# Mutating a nanobody against a DUF2789 protein

The target is a small DUF2789 domain-containing protein from a BD1-7 clade bacterium. Its site is a mostly helical surface, where a tryptophan sits among several acidic side chains.

Target sequence: MYMAPITVETLFMQLGLPHSETDIARFIESHRLMKTEHLANAPFWSDAQRAFIRDAWQEDADWVQVIDELDAHLHG

Starting nanobody: EVQLVESGGGLVQAGGSLGLSCSASGLTSSILRMGWYRQAPGKQREFVARINRSGWTYYADTVKGRFTISRDNAKNTVYLQMNSLKPEDTAVYYCSSSTKNYDHYWGQGTLVTVSS

Backbone model:
């Protein structure tokens, strides 16, 4: 069964963000999270972006592993 | 304060086995899932395995058939049994926990070195 790959690039596409490797690196450098900030609650998401992340979180979707990887990068 | 503490890392020969554990404490919300990620030197952190509250498991393709994740909900502890280890499995292994209130926590990591 063919499925689109779930990667950080496709997550950024789904969120409506610039999604080249350079765009993703720039996003990570400019959106660092403090130790007490959690990705799903971050202030820089739009309401729609946050809802997507939170829905994926509750549904235990395949996106969760990519979201967790991004979270690690945003905390440095 | 929430803490995730990994244990069980060490040096093991290729073909060998190693068991990791991670205990969560200080949580104020129900754990939704726990998991393991790893980071080899010079590489990005990558998914290894996760297990949800109901016991359903998910694995990276690179570890399927060799690694088994399990959990003890009463102890808020997750385990990773690693068999048939390869030098490519060498990494710092990080425990993770996600809660229903959208919090996500990482442990400090435990080093696993697989010698050829």
């Amino acid at each position: 069964m063919y499925m689109a790959p779930i990667t950080v690039e496709t997550l950024f596409m789904q969120l409506g963000l610039p999604h080249s490797e350079t765009d993703i690196a720039r996003f990570i450098e400019s959106h660092r999270l403090m130790k007490t900030e959690h990705l799903a609650n971050a202030p820089f998401w739009s309401d729609a972006q946050r809802a997507f992340i939170r829905d994926a979180w509750q549904e235990d979707a395949d996106w969760v592993q990519v979201i967790d990887e991004l979270d690690a990068h945003l905390h440095g | 304060e929430v803490q995730l503490v990994e244990s069980g890392g060490g040096l093991v020969q290729a073909g060998g086995s190693l068991g990791l554990s991670c205990s969560a404490s200080g949580l104020t919300s129900s754990i939704l899932r726990m998991g393991w990620y790893r980071q080899a030197p010079g590489k990005q952190r990558e998914f290894v395995a996760r297990i949800n509250r109901s016991g359903w498991t998910y694995y990276a393709d690179t570890v399927k058939g060799r690694f088994t994740i399990s959990r003890d909900n009463a102890k808020n502890t997750v385990y990773l049994q690693m068999n048939s280890l390869k030098p490519e499995d060498t990494a710092v292994y990080y425990c993770s926990s996600s809660t229903k209130n959208y919090d996500h926590y990482w442990g400090q990591g435990t080093l696993v070195t697989v010698s050829s």

Every structure and outcome here is a model's prediction, and none is measured. Residues are numbered sequentially along each chain, without an antibody numbering scheme.

The nanobody's three variable loops, CDR1 to CDR3, gather around target W57, Q58 and D60, while its framework meets the helix carrying target D68 and A72. Each variant is made from, and compared with, the incumbent: the best design so far.

## Y to L at position 102, D to G at position 103

What happens when two CDR3 side chains shrink? Binder Y102 lies against target A40, R54, W57 and Q58, hydrogen bonding to the last, and binder D103 hydrogen bonds to target H38. The variant ranks lower and has no reliable pose. Either mutation could be responsible.

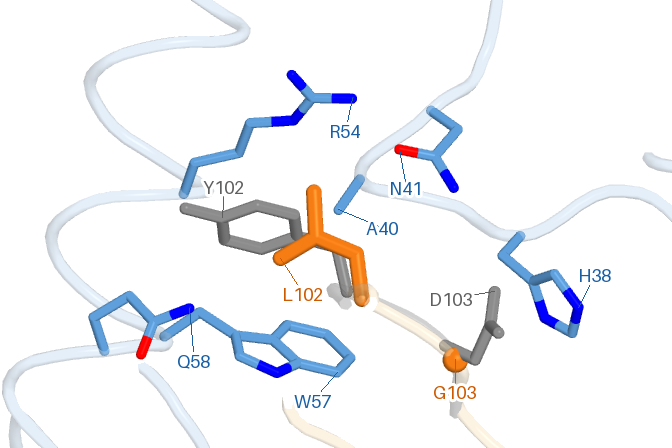
Y to L at position 102 and D to G at position 103, overlaid on the earlier pose near target H38 and W57, with old side chains gray, new ones orange and target residues blue. Only one of the repeated predictions is pictured each time, with dashes for its possible hydrogen bonds; the description keeps to bonds found in a majority of the models.

## R to P at position 33, R to S at position 50

What if two arginines are replaced? Binder R33 in CDR1 and R50 in CDR2 each form a salt bridge with target D60, touch V64 and hydrogen bond to the target's backbone. Predicted binding is weaker, and the placement is uncertain. Lost charge pairing is a plausible cause, though proline could also distort CDR1.

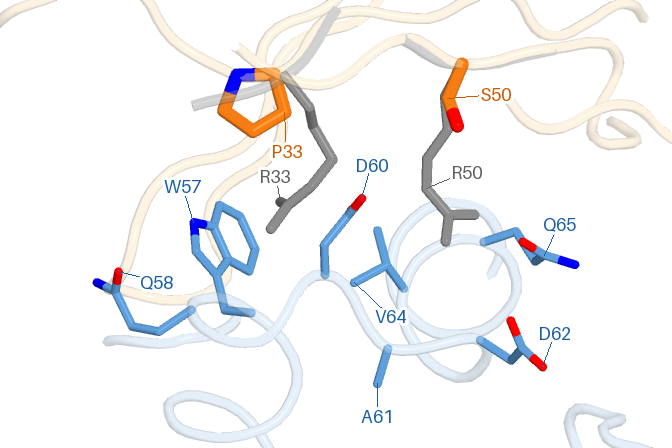
R to P at position 33 and R to S at position 50, overlaid on the earlier pose near target D60 and V64.

## S to K at position 98

How does lysine fare in place of the small CDR3 serine that touches target W57? Predicted affinity falls, with no dependable pose. Although target D68 offers a negative charge nearby, lysine may be too long for this space.

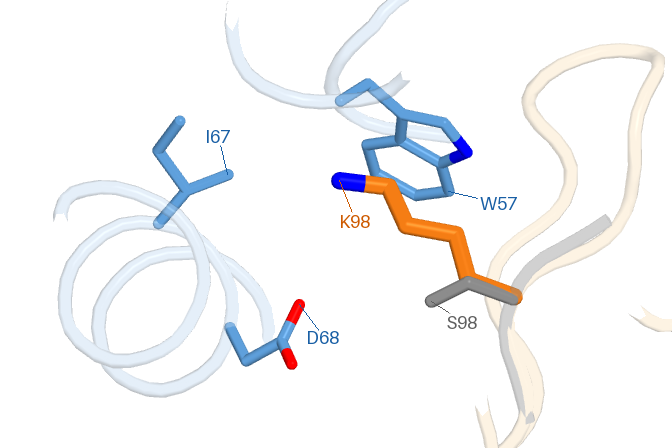
S to K at position 98, overlaid on the earlier pose near target W57 and D68.

## H to I at position 104

Binder H104 in CDR3 rests against target W57 and D68, hydrogen bonding to D68 and, through its backbone, to target H38. Does a nonpolar side chain suit this spot? The variant ranks worse, and its contacts are uncertain. Isoleucine probably cannot replace a flat ring that also hydrogen bonds.

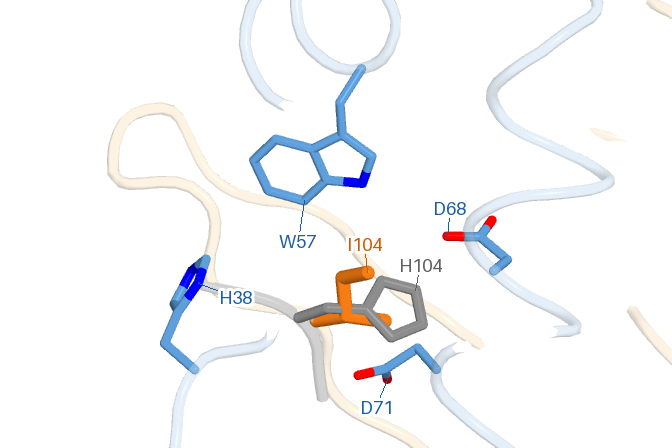
H to I at position 104, beside target H38, W57 and D68.

## Y to A at position 105

What comes of trimming a CDR3 tyrosine that only grazes target H38? Predicted affinity is lower, and no clear pose emerges. So faint a contact does not explain the result; the ring may help support the loop.

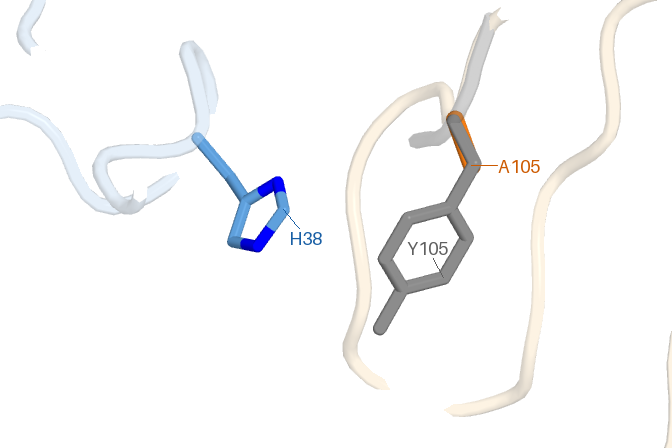
Y to A at position 105, overlaid on the earlier pose near target H38.

## R to Y at position 50

Can tyrosine take over from binder R50, which pairs with target D60, touches V64 and hydrogen bonds to Q65 and the A61 backbone? This variant ranks lower and cannot be placed reliably. Like the earlier serine, tyrosine lacks the positive charge and multiple hydrogen bond donors that seem useful here.

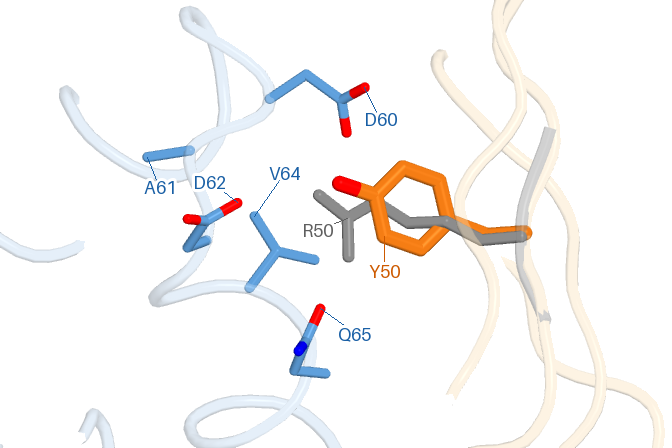
R to Y at position 50, overlaid on the earlier pose near target D60, A61 and Q65.

## Y to W at position 58

Binder Y58 in CDR2 hydrogen bonds to target D60. What does a larger ring do here? Predicted affinity rises, and the variant becomes the incumbent.

Binder W58 lies against target D60 and hydrogen bonds to D62, so the gain may come from a broader ring that still offers a donor. Elsewhere, binder F47 gains packing against target E69, while a few contacts drop away, including the backbone hydrogen bond from binder H104 to target H38.

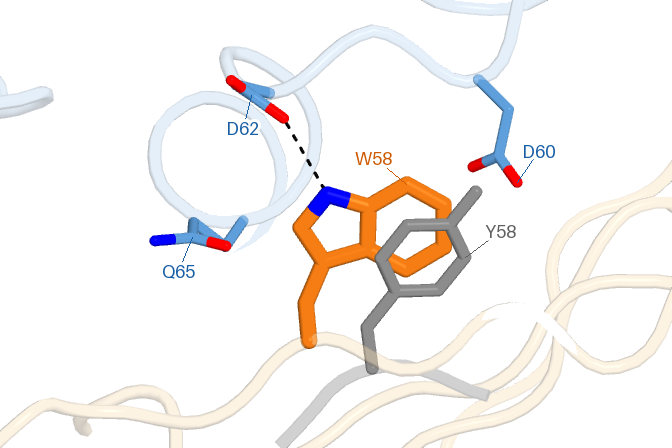
Y to W at position 58, beside target D60, D62 and Q65.

## Y to F at position 102

What if binder Y102, which touches target A40, R54 and W57 and hydrogen bonds to Q58, loses only its hydroxyl? Predicted binding is weaker than the incumbent's, with no trustworthy pose. Phenylalanine keeps the ring, which suggests that the polar tip contributes.

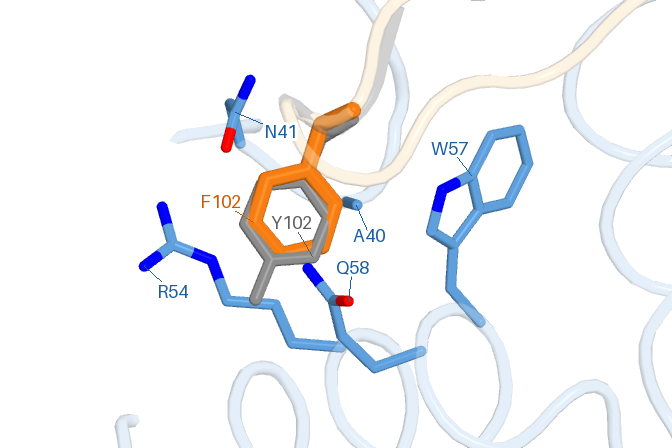
Y to F at position 102, beside target R54, W57 and Q58.

## N to S at position 52

In the incumbent, N52 of CDR2 touches target D60 and hydrogen bonds to it. How does a shorter polar residue compare? It ranks far worse, leaving the pose unresolved. Serine may not reach the carboxylate as asparagine's amide does.

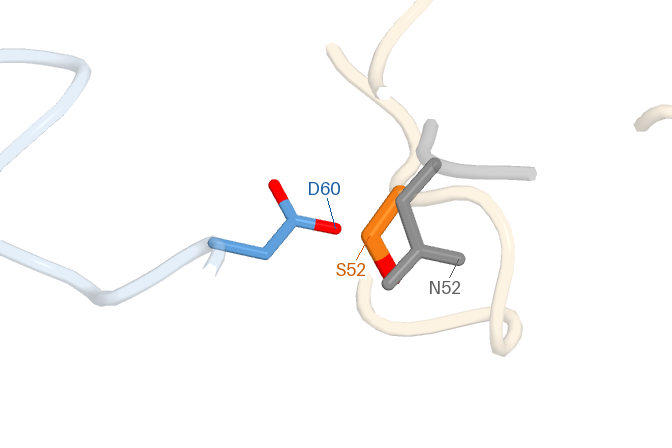
N to S at position 52, beside target D60.

## S to T at position 98

What does an extra methyl group do where binder S98 meets target W57? The variant ranks higher, and T98 is carried forward alongside W58.

Threonine still touches target W57. Binder Y105 now rests against target H38, and binder W106 touches target D68 and hydrogen bonds to D71. In exchange, binder F47 loses its packing against target E69, and hydrogen bonds disappear from binder W58 to target D62 and from the binder's T99 backbone to target W57. A small branched residue may settle CDR3 without the bulk of lysine.

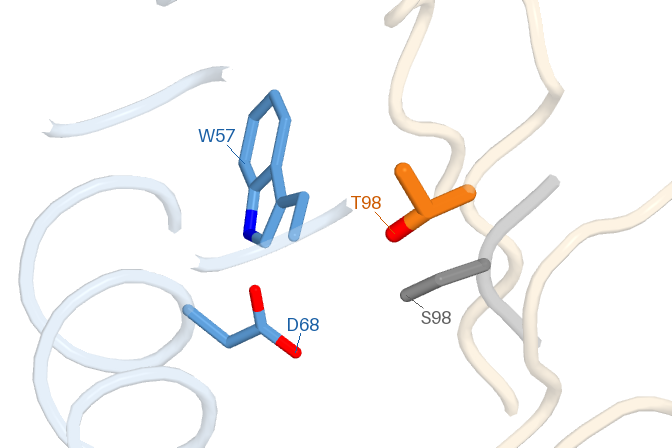
S to T at position 98, beside target W57 and D68.

## H to E at position 104

How does glutamate do in place of binder H104, which still lies against target W57 and D68? Predicted affinity falls sharply, and the model finds no convincing arrangement. Repulsion from target D68 and nearby D71 is a likely cause, on top of losing the ring.

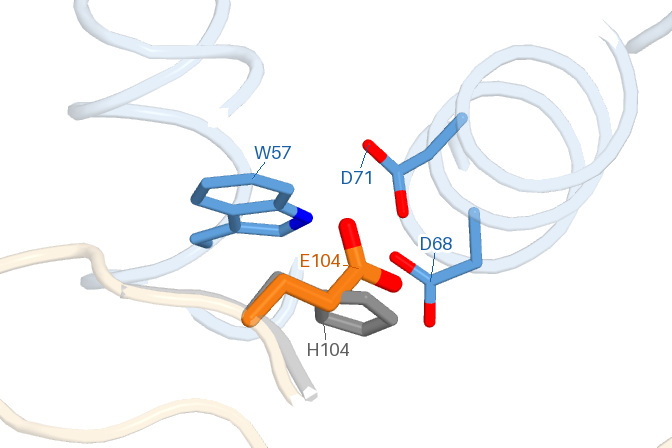
H to E at position 104, overlaid on the earlier pose near target W57, D68 and D71.

## H to D at position 104

Does the shorter aspartate suit that histidine's place against target W57 and D68? It ranks far lower than the incumbent, again without a reliable pose. Both acids fare poorly, which points to charge and the missing ring more than to length.

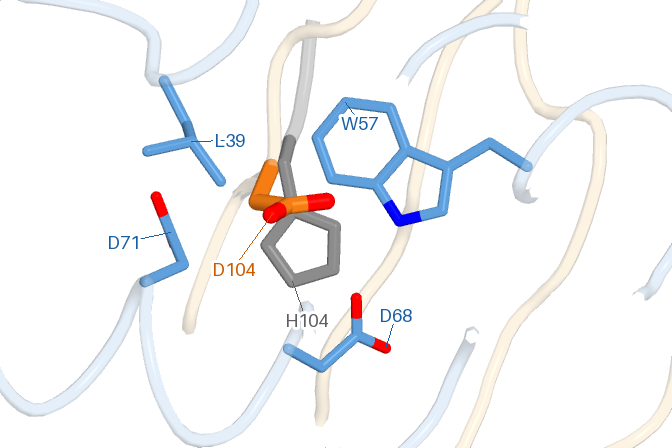
H to D at position 104, overlaid on the earlier pose near target W57, D68 and D71.

## W to S at position 58, Y to I at position 102

Binder W58 covers target D60, while binder Y102 touches target R54, W57 and Q58. What follows from replacing both rings? Predicted binding is much weaker, and the new contacts are uncertain. Lost aromatic surface is a reasonable explanation, but the two effects cannot be separated.

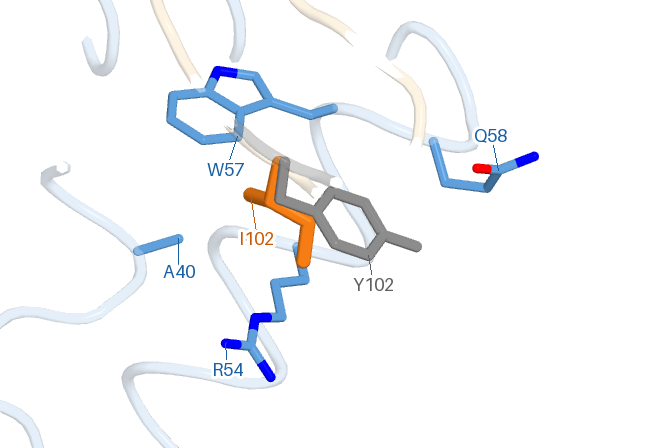
Y to I at position 102, overlaid on the earlier pose near target R54, W57 and Q58.

## N to I at position 52

What if a hydrophobic residue replaces binder N52, a hydrogen bond partner of target D60? Predicted affinity is far lower, with no settled pose. Isoleucine's side chain cannot donate that bond. Together with the serine result, this suggests that both polarity and reach matter.

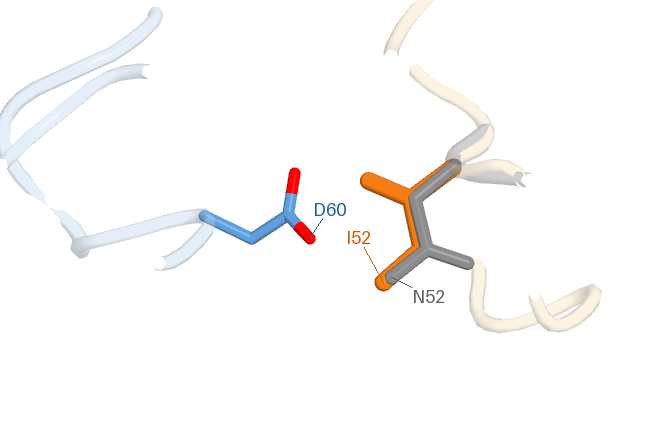
N to I at position 52, overlaid on the earlier pose near target D60.

## Y to K at position 102

Can lysine serve where binder Y102 lies across target R54, W57 and Q58? The variant ranks far worse, and its placement is unclear. Lysine gives up the flat ring and may be repelled by target R54.

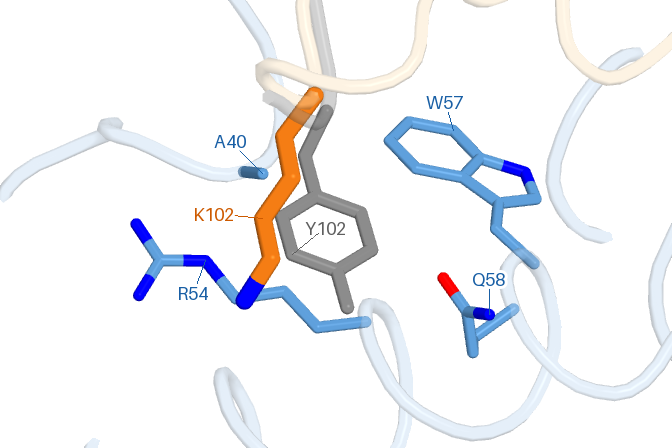
Y to K at position 102, overlaid on the earlier pose near target R54, W57 and Q58.

## K to E at position 100, D to N at position 103

In the incumbent, K100 has no consistent contact with the target, and D103 touches target H38. What happens when CDR3 has one charge reversed and another removed? Predicted binding is much stronger, making this variant the incumbent.

Binder E100 likewise has no consistent partner, and N103 still touches target H38, so the contacts do not explain the gain. Moving the negative charge along the loop may favor its bound shape, but neither mutation can be credited alone.

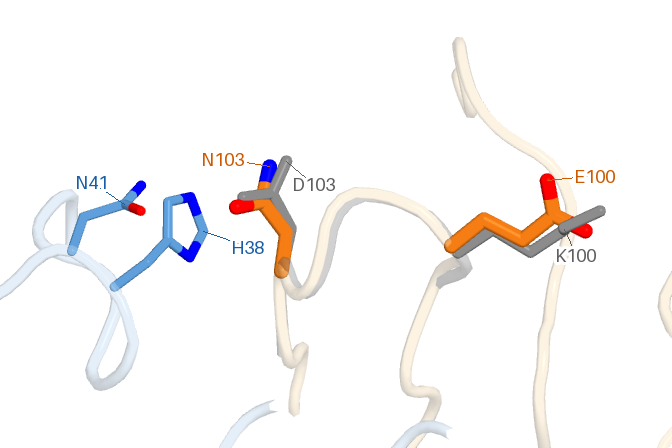
K to E at position 100 and D to N at position 103, with target H38 and N41.

## The resulting nanobody

The best design overall combines Y to W at position 58, S to T at position 98, K to E at position 100 and D to N at position 103. It ranks far higher than the starting nanobody, and its interface is predicted with confidence.

Final sequence: EVQLVESGGGLVQAGGSLGLSCSASGLTSSILRMGWYRQAPGKQREFVARINRSGWTWYADTVKGRFTISRDNAKNTVYLQMNSLKPEDTAVYYCSSTTENYNHYWGQGTLVTVSS

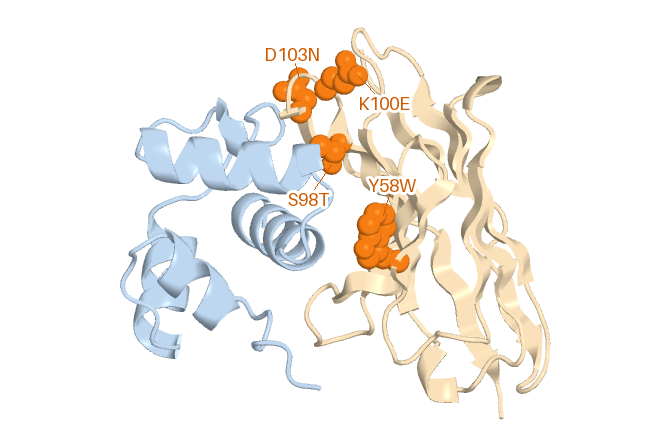
The whole final complex, with the target pale blue, the binder pale orange and the side chains that differ from the start as orange spheres.

## What this target wants from a binder

Around target D60, the predictions favor positive charge, hydrogen bond donors and a broad ring. Binder R33 supplies the salt bridge, N52 a hydrogen bond and W58 the packing surface, while R50 bonds to target Q65 and the A61 backbone.

Around target W57, they favor a compact threonine at binder position 98, tyrosine at 102 and histidine at 104. Binder Y105 and N103 meet target H38, with N103 favored as a pair with E100.

The framework carries the rest of the modelled interface. Binder Y37, F47 and W106 lay aromatic rings along the target helix from Q65 to A72, although no variant tests them.

The predictions argue most strongly against acids at binder position 104, lysine at 102, serine or isoleucine at 52, and removing the rings at 58 and 102 together. They also disfavor lysine at 98, replacing R50 and trimming Y105 to alanine.